# Substitutions in a minibinder against phosphoglycolate phosphatase

The target was phosphoglycolate phosphatase from Pseudomonadota.

Target sequence: MTSRPEPTVQAFPALVFDLDGTLLDSVPDIGQALNRTLMDLGRPTVSPAQVRRFVGDGVRRLVERGLEATGGLPDAGAQDAALDRFMAIYGAIPADPACIFPGVLDTLRALAAAGHGLAVCTNKPEAITRDLLRDLGLLDLLAAVVGGDTLPQRKPAPEPLLAAIARMGASPAGALMVGDSENDVATARAAGVPVVAVTYGYSRVPVPELGADHVIDRFDALPGAIASLASRRA

Starting binder sequence: DRDDRDDRNYYEYAVFLASNDGGRRRSRYERRRFPRDSLRALEDFARRFIGSDDFDLSERDDRFYRFRDRRSGRRVYLARRRRRR

Predicted complex (target, then binder):
Amino acid sequence: MTSRPEPTVQAFPALVFDLDGTLLDSVPDIGQALNRTLMDLGRPTVSPAQVRRFVGDGVRRLVERGLEATGGLPDAGAQDAALDRFMAIYGAIPADPACIFPGVLDTLRALAAAGHGLAVCTNKPEAITRDLLRDLGLLDLLAAVVGGDTLPQRKPAPEPLLAAIARMGASPAGALMVGDSENDVATARAAGVPVVAVTYGYSRVPVPELGADHVIDRFDALPGAIASLASRRA
Amino acid sequence: DRDDRDDRNYYEYAVFLASNDGGRRRSRYERRRFPRDSLRALEDFARRFIGSDDFDLSERDDRFYRFRDRRSGRRVYLARRRRRR
Repeated sequence: MTSRPEPTVQAFPALVFDLDGTLLDSVPDIGQALNRTLMDLGRPTVSPAQVRRFVGDGVRRLVERGLEATGGLPDAGAQDAALDRFMAIYGAIPADPACIFPGVLDTLRALAAAGHGLAVCTNKPEAITRDLLRDLGLLDLLAAVVGGDTLPQRKPAPEPLLAAIARMGASPAGALMVGDSENDVATARAAGVPVVAVTYGYSRVPVPELGADHVIDRFDALPGAIASLASRRA
Repeated sequence: DRDDRDDRNYYEYAVFLASNDGGRRRSRYERRRFPRDSLRALEDFARRFIGSDDFDLSERDDRFYRFRDRRSGRRVYLARRRRRR
């Protein structure tokens, strides 16, 4: 109970996180919903490895990739129907706490207790993101959630990250992005915000090649990464 | 928490609403609770979104319902959720 913020909080009062591949291992549940969608359409299923490669560019692109891999894209109306079906099925899957990556919950709680504001910036649609985070007990830790449909733009454009920062009542100068993929690094660079990349997520590019300001192998290393970045600013 | 006793009489659904009005796709996701074992409640909800009585239950299994308007192509998907906690 001190009125003085820690030096790391002064440097980075606003921490913005990607969701899939950063906080949550989403591939099992996304794969379940995608494969149920494909099976309902009389198509073969896709592997977890394929699903991992399909995630990150929004739900429409995920479903498109699933259709492309299992016989090709149908007409636009059928693509819309597949997307609609996927969204309903995915929304009905109960949240499994085991999807939270190791160390995420305890680390987020520690960062919040230290005085950092926390937010999520994801290409997953906002309403389903909020419901998922609520079910997992994470939503109350967050000052803002920006989804793939919150704005006309999505990652790698900077606007979703800038919106998350603004909704926290913060400025980009005090913000840090944490993500797992090329979209997160590109968003951060476009917004002029430093970025930490995790290695355990869904990047299609080798993580050391992403050009992040810091790289961590596990989420519980994040406070140390923040401290390292804060000391560079001093 | 005040709703815990009432949950025994209701199921929660993931609800996905979609339309292509004016050639532009619009959609909305939400959660809603409906009285358990009441197809009529699901139909009444779908009717309100679709805006006509000219729709059908185009798909049903024990946890999944699709209502579709034959003219406009508006559709309502309801997928029953299971609570883990």

Nothing was measured experimentally; all structures and effects on binding were computed predictions.

## A14I and R80M

In the starting design, the first reference, binder A14 lay against target G91 and A92, while binder R80 grazed A92. Substituting isoleucine and methionine tended to worsen predicted binding greatly. The mutant could not be placed reliably on the target, possibly because isoleucine crowded a close approach to the helix.

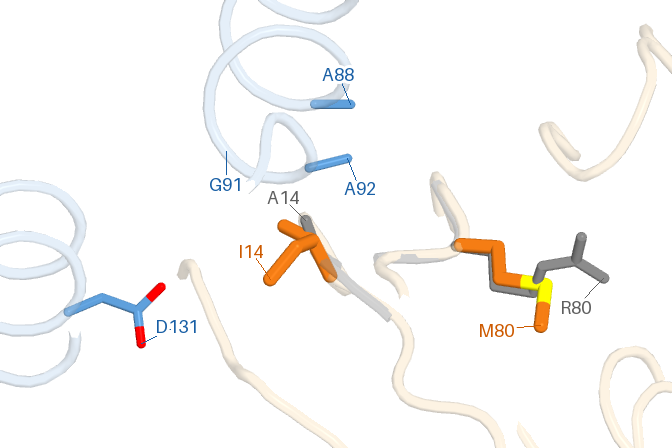
A14I and R80M near target G91 and A92, with old side chains gray, new ones orange and target residues blue. These views use one predicted model apiece and draw its polar contacts as dashes; the text follows the consensus of the predictions, so the two can differ.

## A14K and R85K

Lysine replaced both binder A14, beside target G91 and A92, and binder R85, which had no stable contact. In silico, the pair lowered affinity sharply. K14 hydrogen-bonded to the target G91 backbone and formed salt bridges with target D131 and D135, but binder F64 and Y77 lost their packing against target R85. Accommodating the lysine may have shifted the binder's sheet.

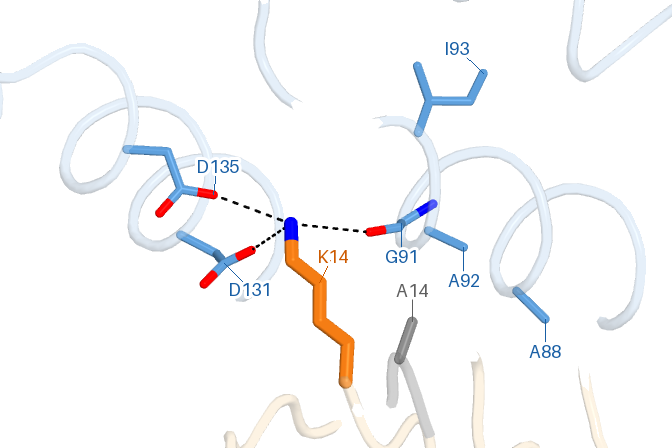
A14K with target G91, A92, D131 and D135.

## A18L and R31I

Binder A18 only brushed target D84, whereas binder R31 formed salt bridges with target D131 and D135. Following these substitutions, the binder was predicted to bind far more weakly. No dependable pose emerged, perhaps because isoleucine could not pair with the two acids.

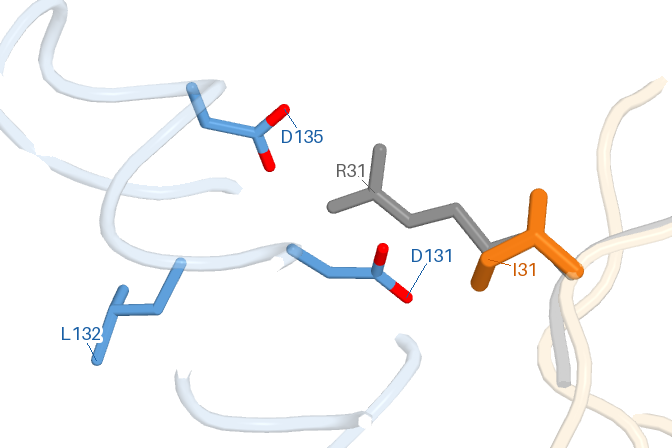
R31I overlaid on the reference pose, with target D131, L132 and D135.

## R25K and R75W

Both binder arginines formed salt bridges with target D84, and R25 also contacted target D80 and L83. The substitutions tended to weaken modelled binding severely. The mutant's position was uncertain, although disturbing two partners of D84 at once was a plausible cause.

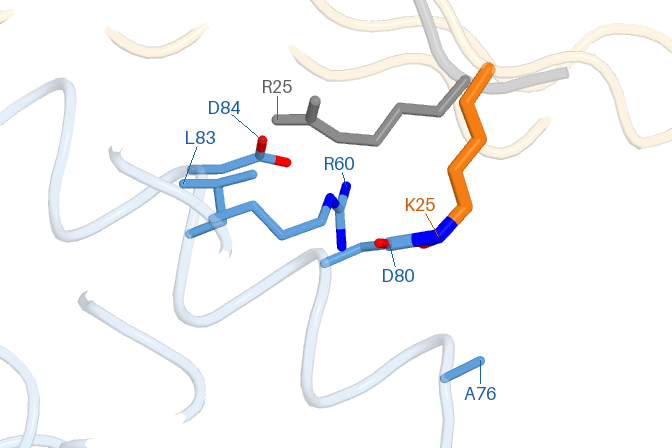
R25K with target R60, D80, L83 and D84.

## R25S and F64W

This mutant changed binder R25, which paired with target D80 and D84, and binder F64, which rested on target R85 and I89. Computed affinity fell steeply, and no reliable complex was obtained. Either the missing salt bridges or the larger ring could have been responsible.

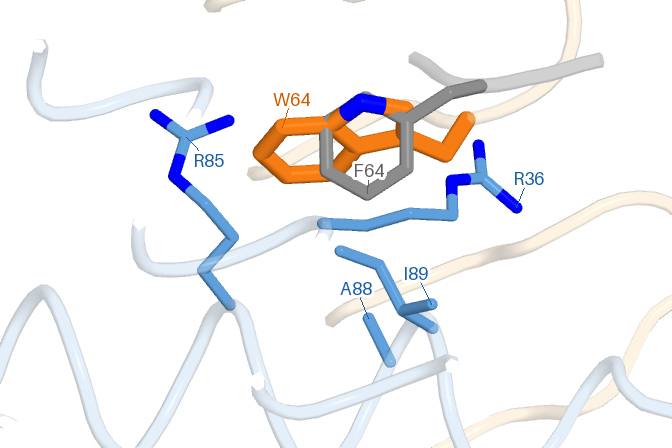
F64W with target R85, A88 and I89.

## R68V and R82E

Binder R68, on the fourth strand, had no persistent target contact, and the loop residue R82 lay against target P94. Following the substitutions, predicted binding was stronger, and the mutant became the reference. E82 still touched P94, V68 made no stable contact, and binder R25 lost its packing on target L83. These contacts did not explain the gain.

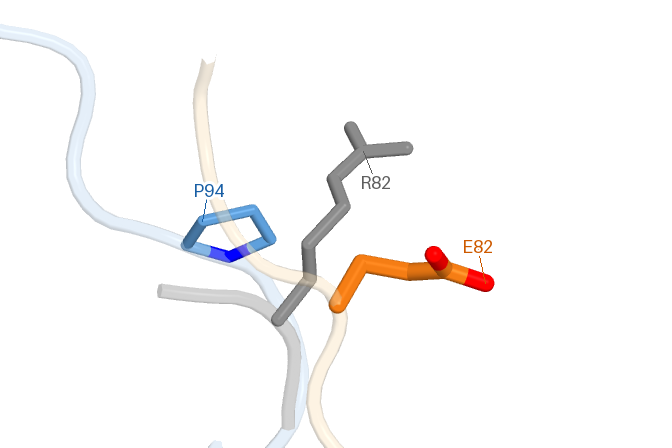
R82E with target P94.

## R75K and Y77W

On the binder's fifth strand, R75 paired with target D84, and Y77 lay across target D84 and R85. The substitutions tended to reduce predicted binding greatly. W77 additionally reached target A88, but K75 scarcely met D84. The added packing apparently did not make up for the lost salt bridge.

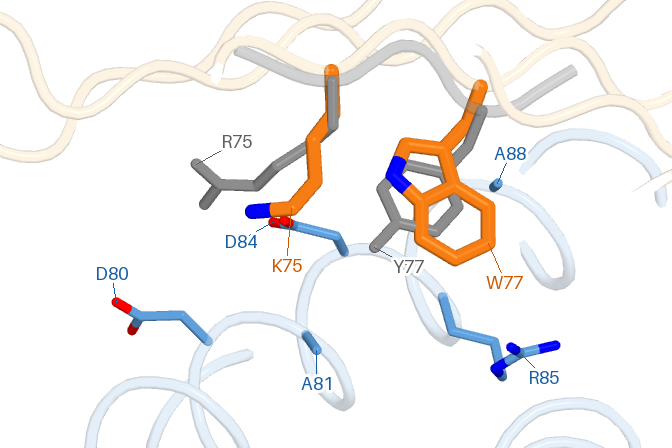
R75K and Y77W with target D84, R85 and A88.

## Y77K and R81W

Binder Y77 covered target D84 and R85. Binder R81, in a loop, hydrogen-bonded to the target G91 backbone, touched A92 and paired with D135. In silico, affinity dropped far below that of the reference, with no trustworthy pose. Lysine may have been repelled by target R85, and tryptophan could not supply the salt bridge.

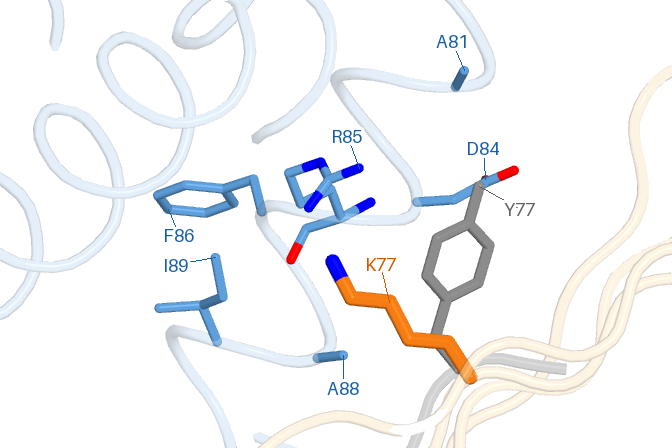
Y77K overlaid on the reference pose, with target D84, R85 and A88.

## F16Q and E59L

Binder F16, on the first strand, sat against target D84, M87 and A88; binder E59 had no stable contact in this reference. Following the substitutions, much weaker binding was predicted. The pose was unresolved, but a polar glutamine probably suited the nonpolar M87 and A88 poorly.

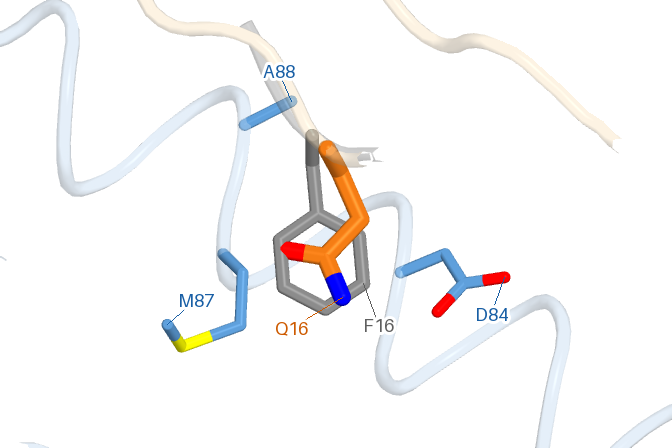
F16Q with target D84, M87 and A88.

## A18N and E59I

Binder A18 lay just within reach of target D84, while binder E59 lacked a steady partner. The pair of substitutions tended to impair modelled binding severely. N18 hydrogen-bonded to D84, yet binder F16 lost contact with target A88, and binder F64 with target R85. The new bond may have come at the expense of packing.

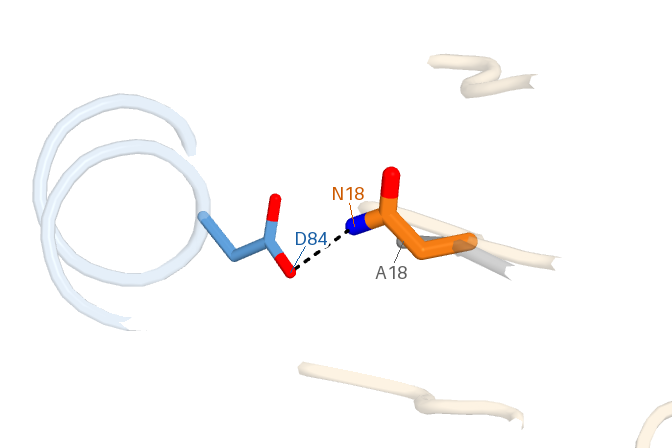
A18N with target D84.

## N20F and R81Y

In the binder's loops, N20 skimmed target D80, and R81 engaged target G91, A92 and D135. In silico, the two aromatic substitutions lowered affinity drastically. No convincing placement was found, consistent with a need for the arginine, although N20F could also have contributed.

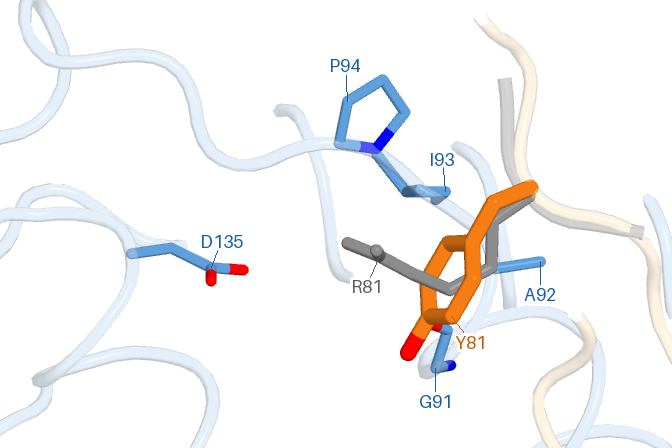
R81Y overlaid on the reference pose, with target G91, A92 and D135.

## F16V and L78F

Binder F16 contacted target D84, M87 and A88, whereas binder L78 had no lasting target contact. Following these substitutions, the binder was expected to bind more strongly, and it became the reference. V16 kept the same partners, and F78 acquired none. Binder A14 now reached target A88, and binder S27 and Y29 hydrogen-bonded to target D84 and D131, respectively. The smaller valine may have let the sheet settle closer, though its effect was not separated from that of L78F.

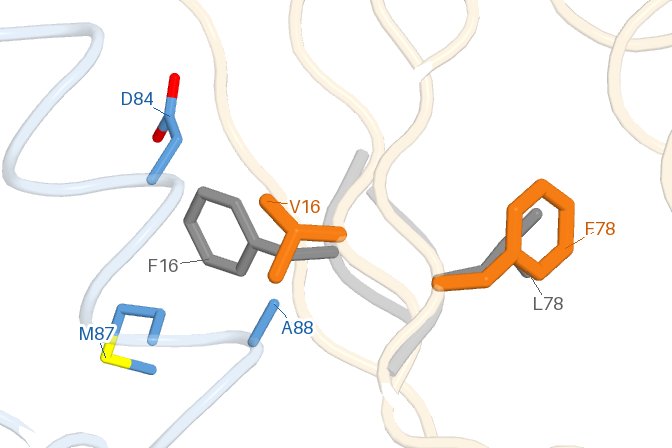
F16V and L78F with target D84, M87 and A88.

## Y29S and R81Y

Binder Y29, on the second strand, touched target M87, G91, A127 and I128 and hydrogen-bonded to D131; binder R81 held target G91, A92 and D135. Replacing both tended to worsen predicted binding greatly. The complex was poorly defined, probably reflecting the loss of a broadly packed ring, a salt bridge or both.

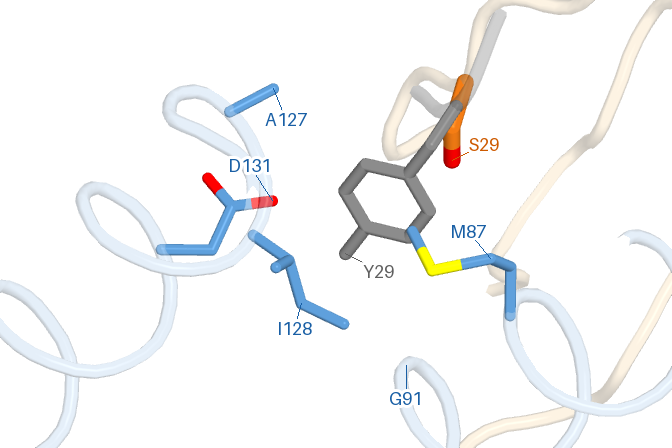
Y29S overlaid on the reference pose, with target M87, A127, I128 and D131.

## R25Y and D61T

Binder R25 paired with target D80 and D84 but lay near the like-charged target R60; binder D61 paired with target R36. In silico, these loop substitutions raised affinity, and the mutant became the reference. Y25 packed against target D80, L83 and D84 and hydrogen-bonded to D84, while T61 had no stable contact. Binder N20 and Y77 gained hydrogen bonds to target D80 and D84, respectively. Better packing and less repulsion may have outweighed the lost salt bridges.

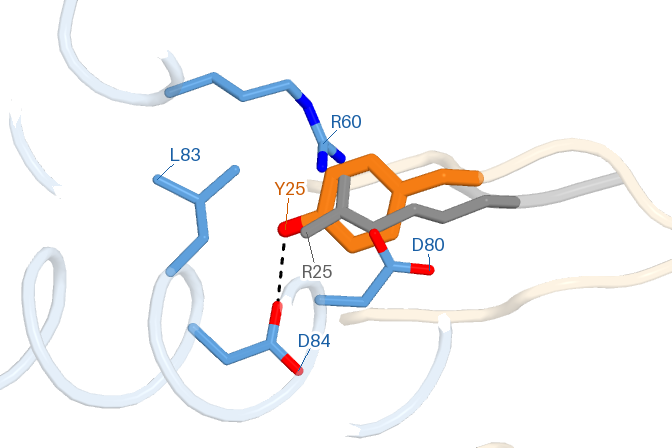
R25Y with target R60, D80, L83 and D84.

## V16Y and R80N

Binder V16 rested on target D84, M87 and A88, and binder R80 lightly touched target A92. Following the substitutions, predicted binding was weaker. Y16 retained those partners and N80 had none, but binder A14 lost target A88, and target D84 lost its packing with binder Y25 and its hydrogen bond to binder Y77. The larger ring may have pushed the sheet outward.

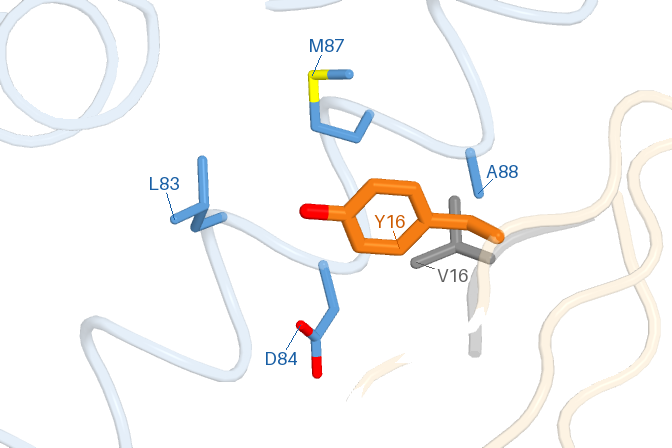
V16Y with target L83, D84, M87 and A88.

## V16K and E59R

Binder V16 faced target D84, M87 and A88, and in this reference binder E59 formed a salt bridge with target R85. The two basic substitutions tended to weaken modelled binding severely, leaving no credible pose. Burial of the lysine and repulsion between the arginines were both possible causes.

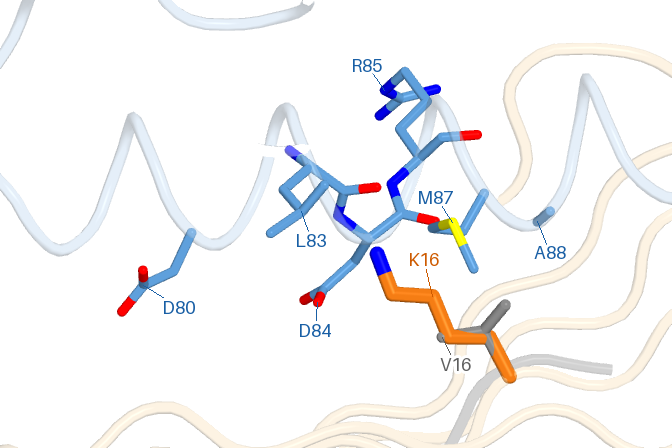
V16K overlaid on the reference pose, with target D84, M87 and A88.

## R24E and E82D

Binder R24 had no stable contact, and binder E82 only grazed target A92 and P94. In silico, affinity was essentially unaltered, and the reference was retained. D82 lay against P94 and E24 found no steady partner, suggesting that both loop positions were peripheral.

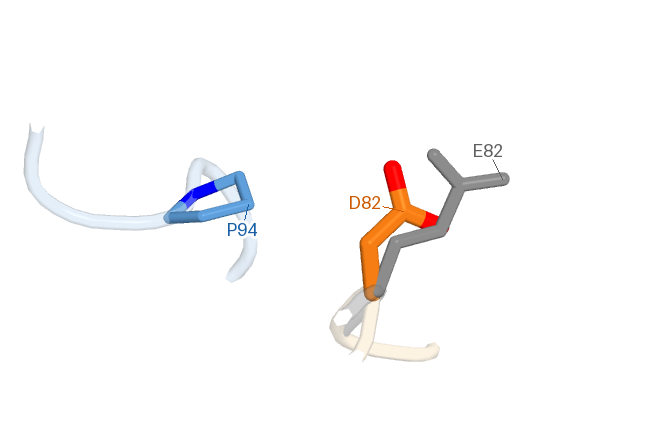
E82D with target P94.

## Final design and target preferences

The best design carried F16V, R25Y, D61T, R68V, L78F and R82E, and was predicted to bind far better than the starting design.

Final binder sequence: DRDDRDDRNYYEYAVVLASNDGGRYRSRYERRRFPRDSLRALEDFARRFIGSDDFDLSERTDRFYRFVDRRSGRRVYFARRERRR

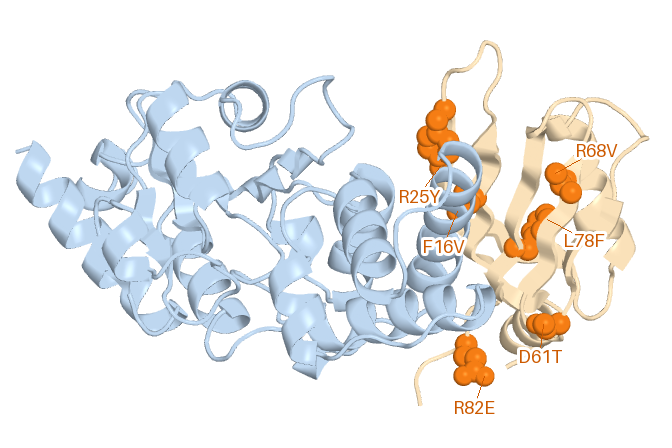
The final complex, with the target pale blue, the binder pale orange and the substituted side chains as orange spheres.

Because substitutions came in pairs, preferences at single positions were inferred. The predictions favored small nonpolar side chains at binder positions 14, 16 and 79, facing target M87, A88, G91 and A92. Aromatic residues surrounded them: binder Y25 and Y77 combined packing with hydrogen bonds to target D84, binder Y29 covered target A127 and I128 while bonding to D131, and binder F64 lay on target R85 and I89.

Complementary charges completed the modelled interface. Binder R31 and R81 met the acidic patch of target D131 and D135, binder R75 met target D84, binder R84 met target D96, and binder E59 met target R85.

The predictions disfavored enlarging binder A14 or A18, placing polar or charged groups at position 16, and replacing binder Y29, R31, E59, F64, R75, Y77 or R81. They favored keeping the sheet closely packed against the target helix over adding polar contacts that disturbed that fit.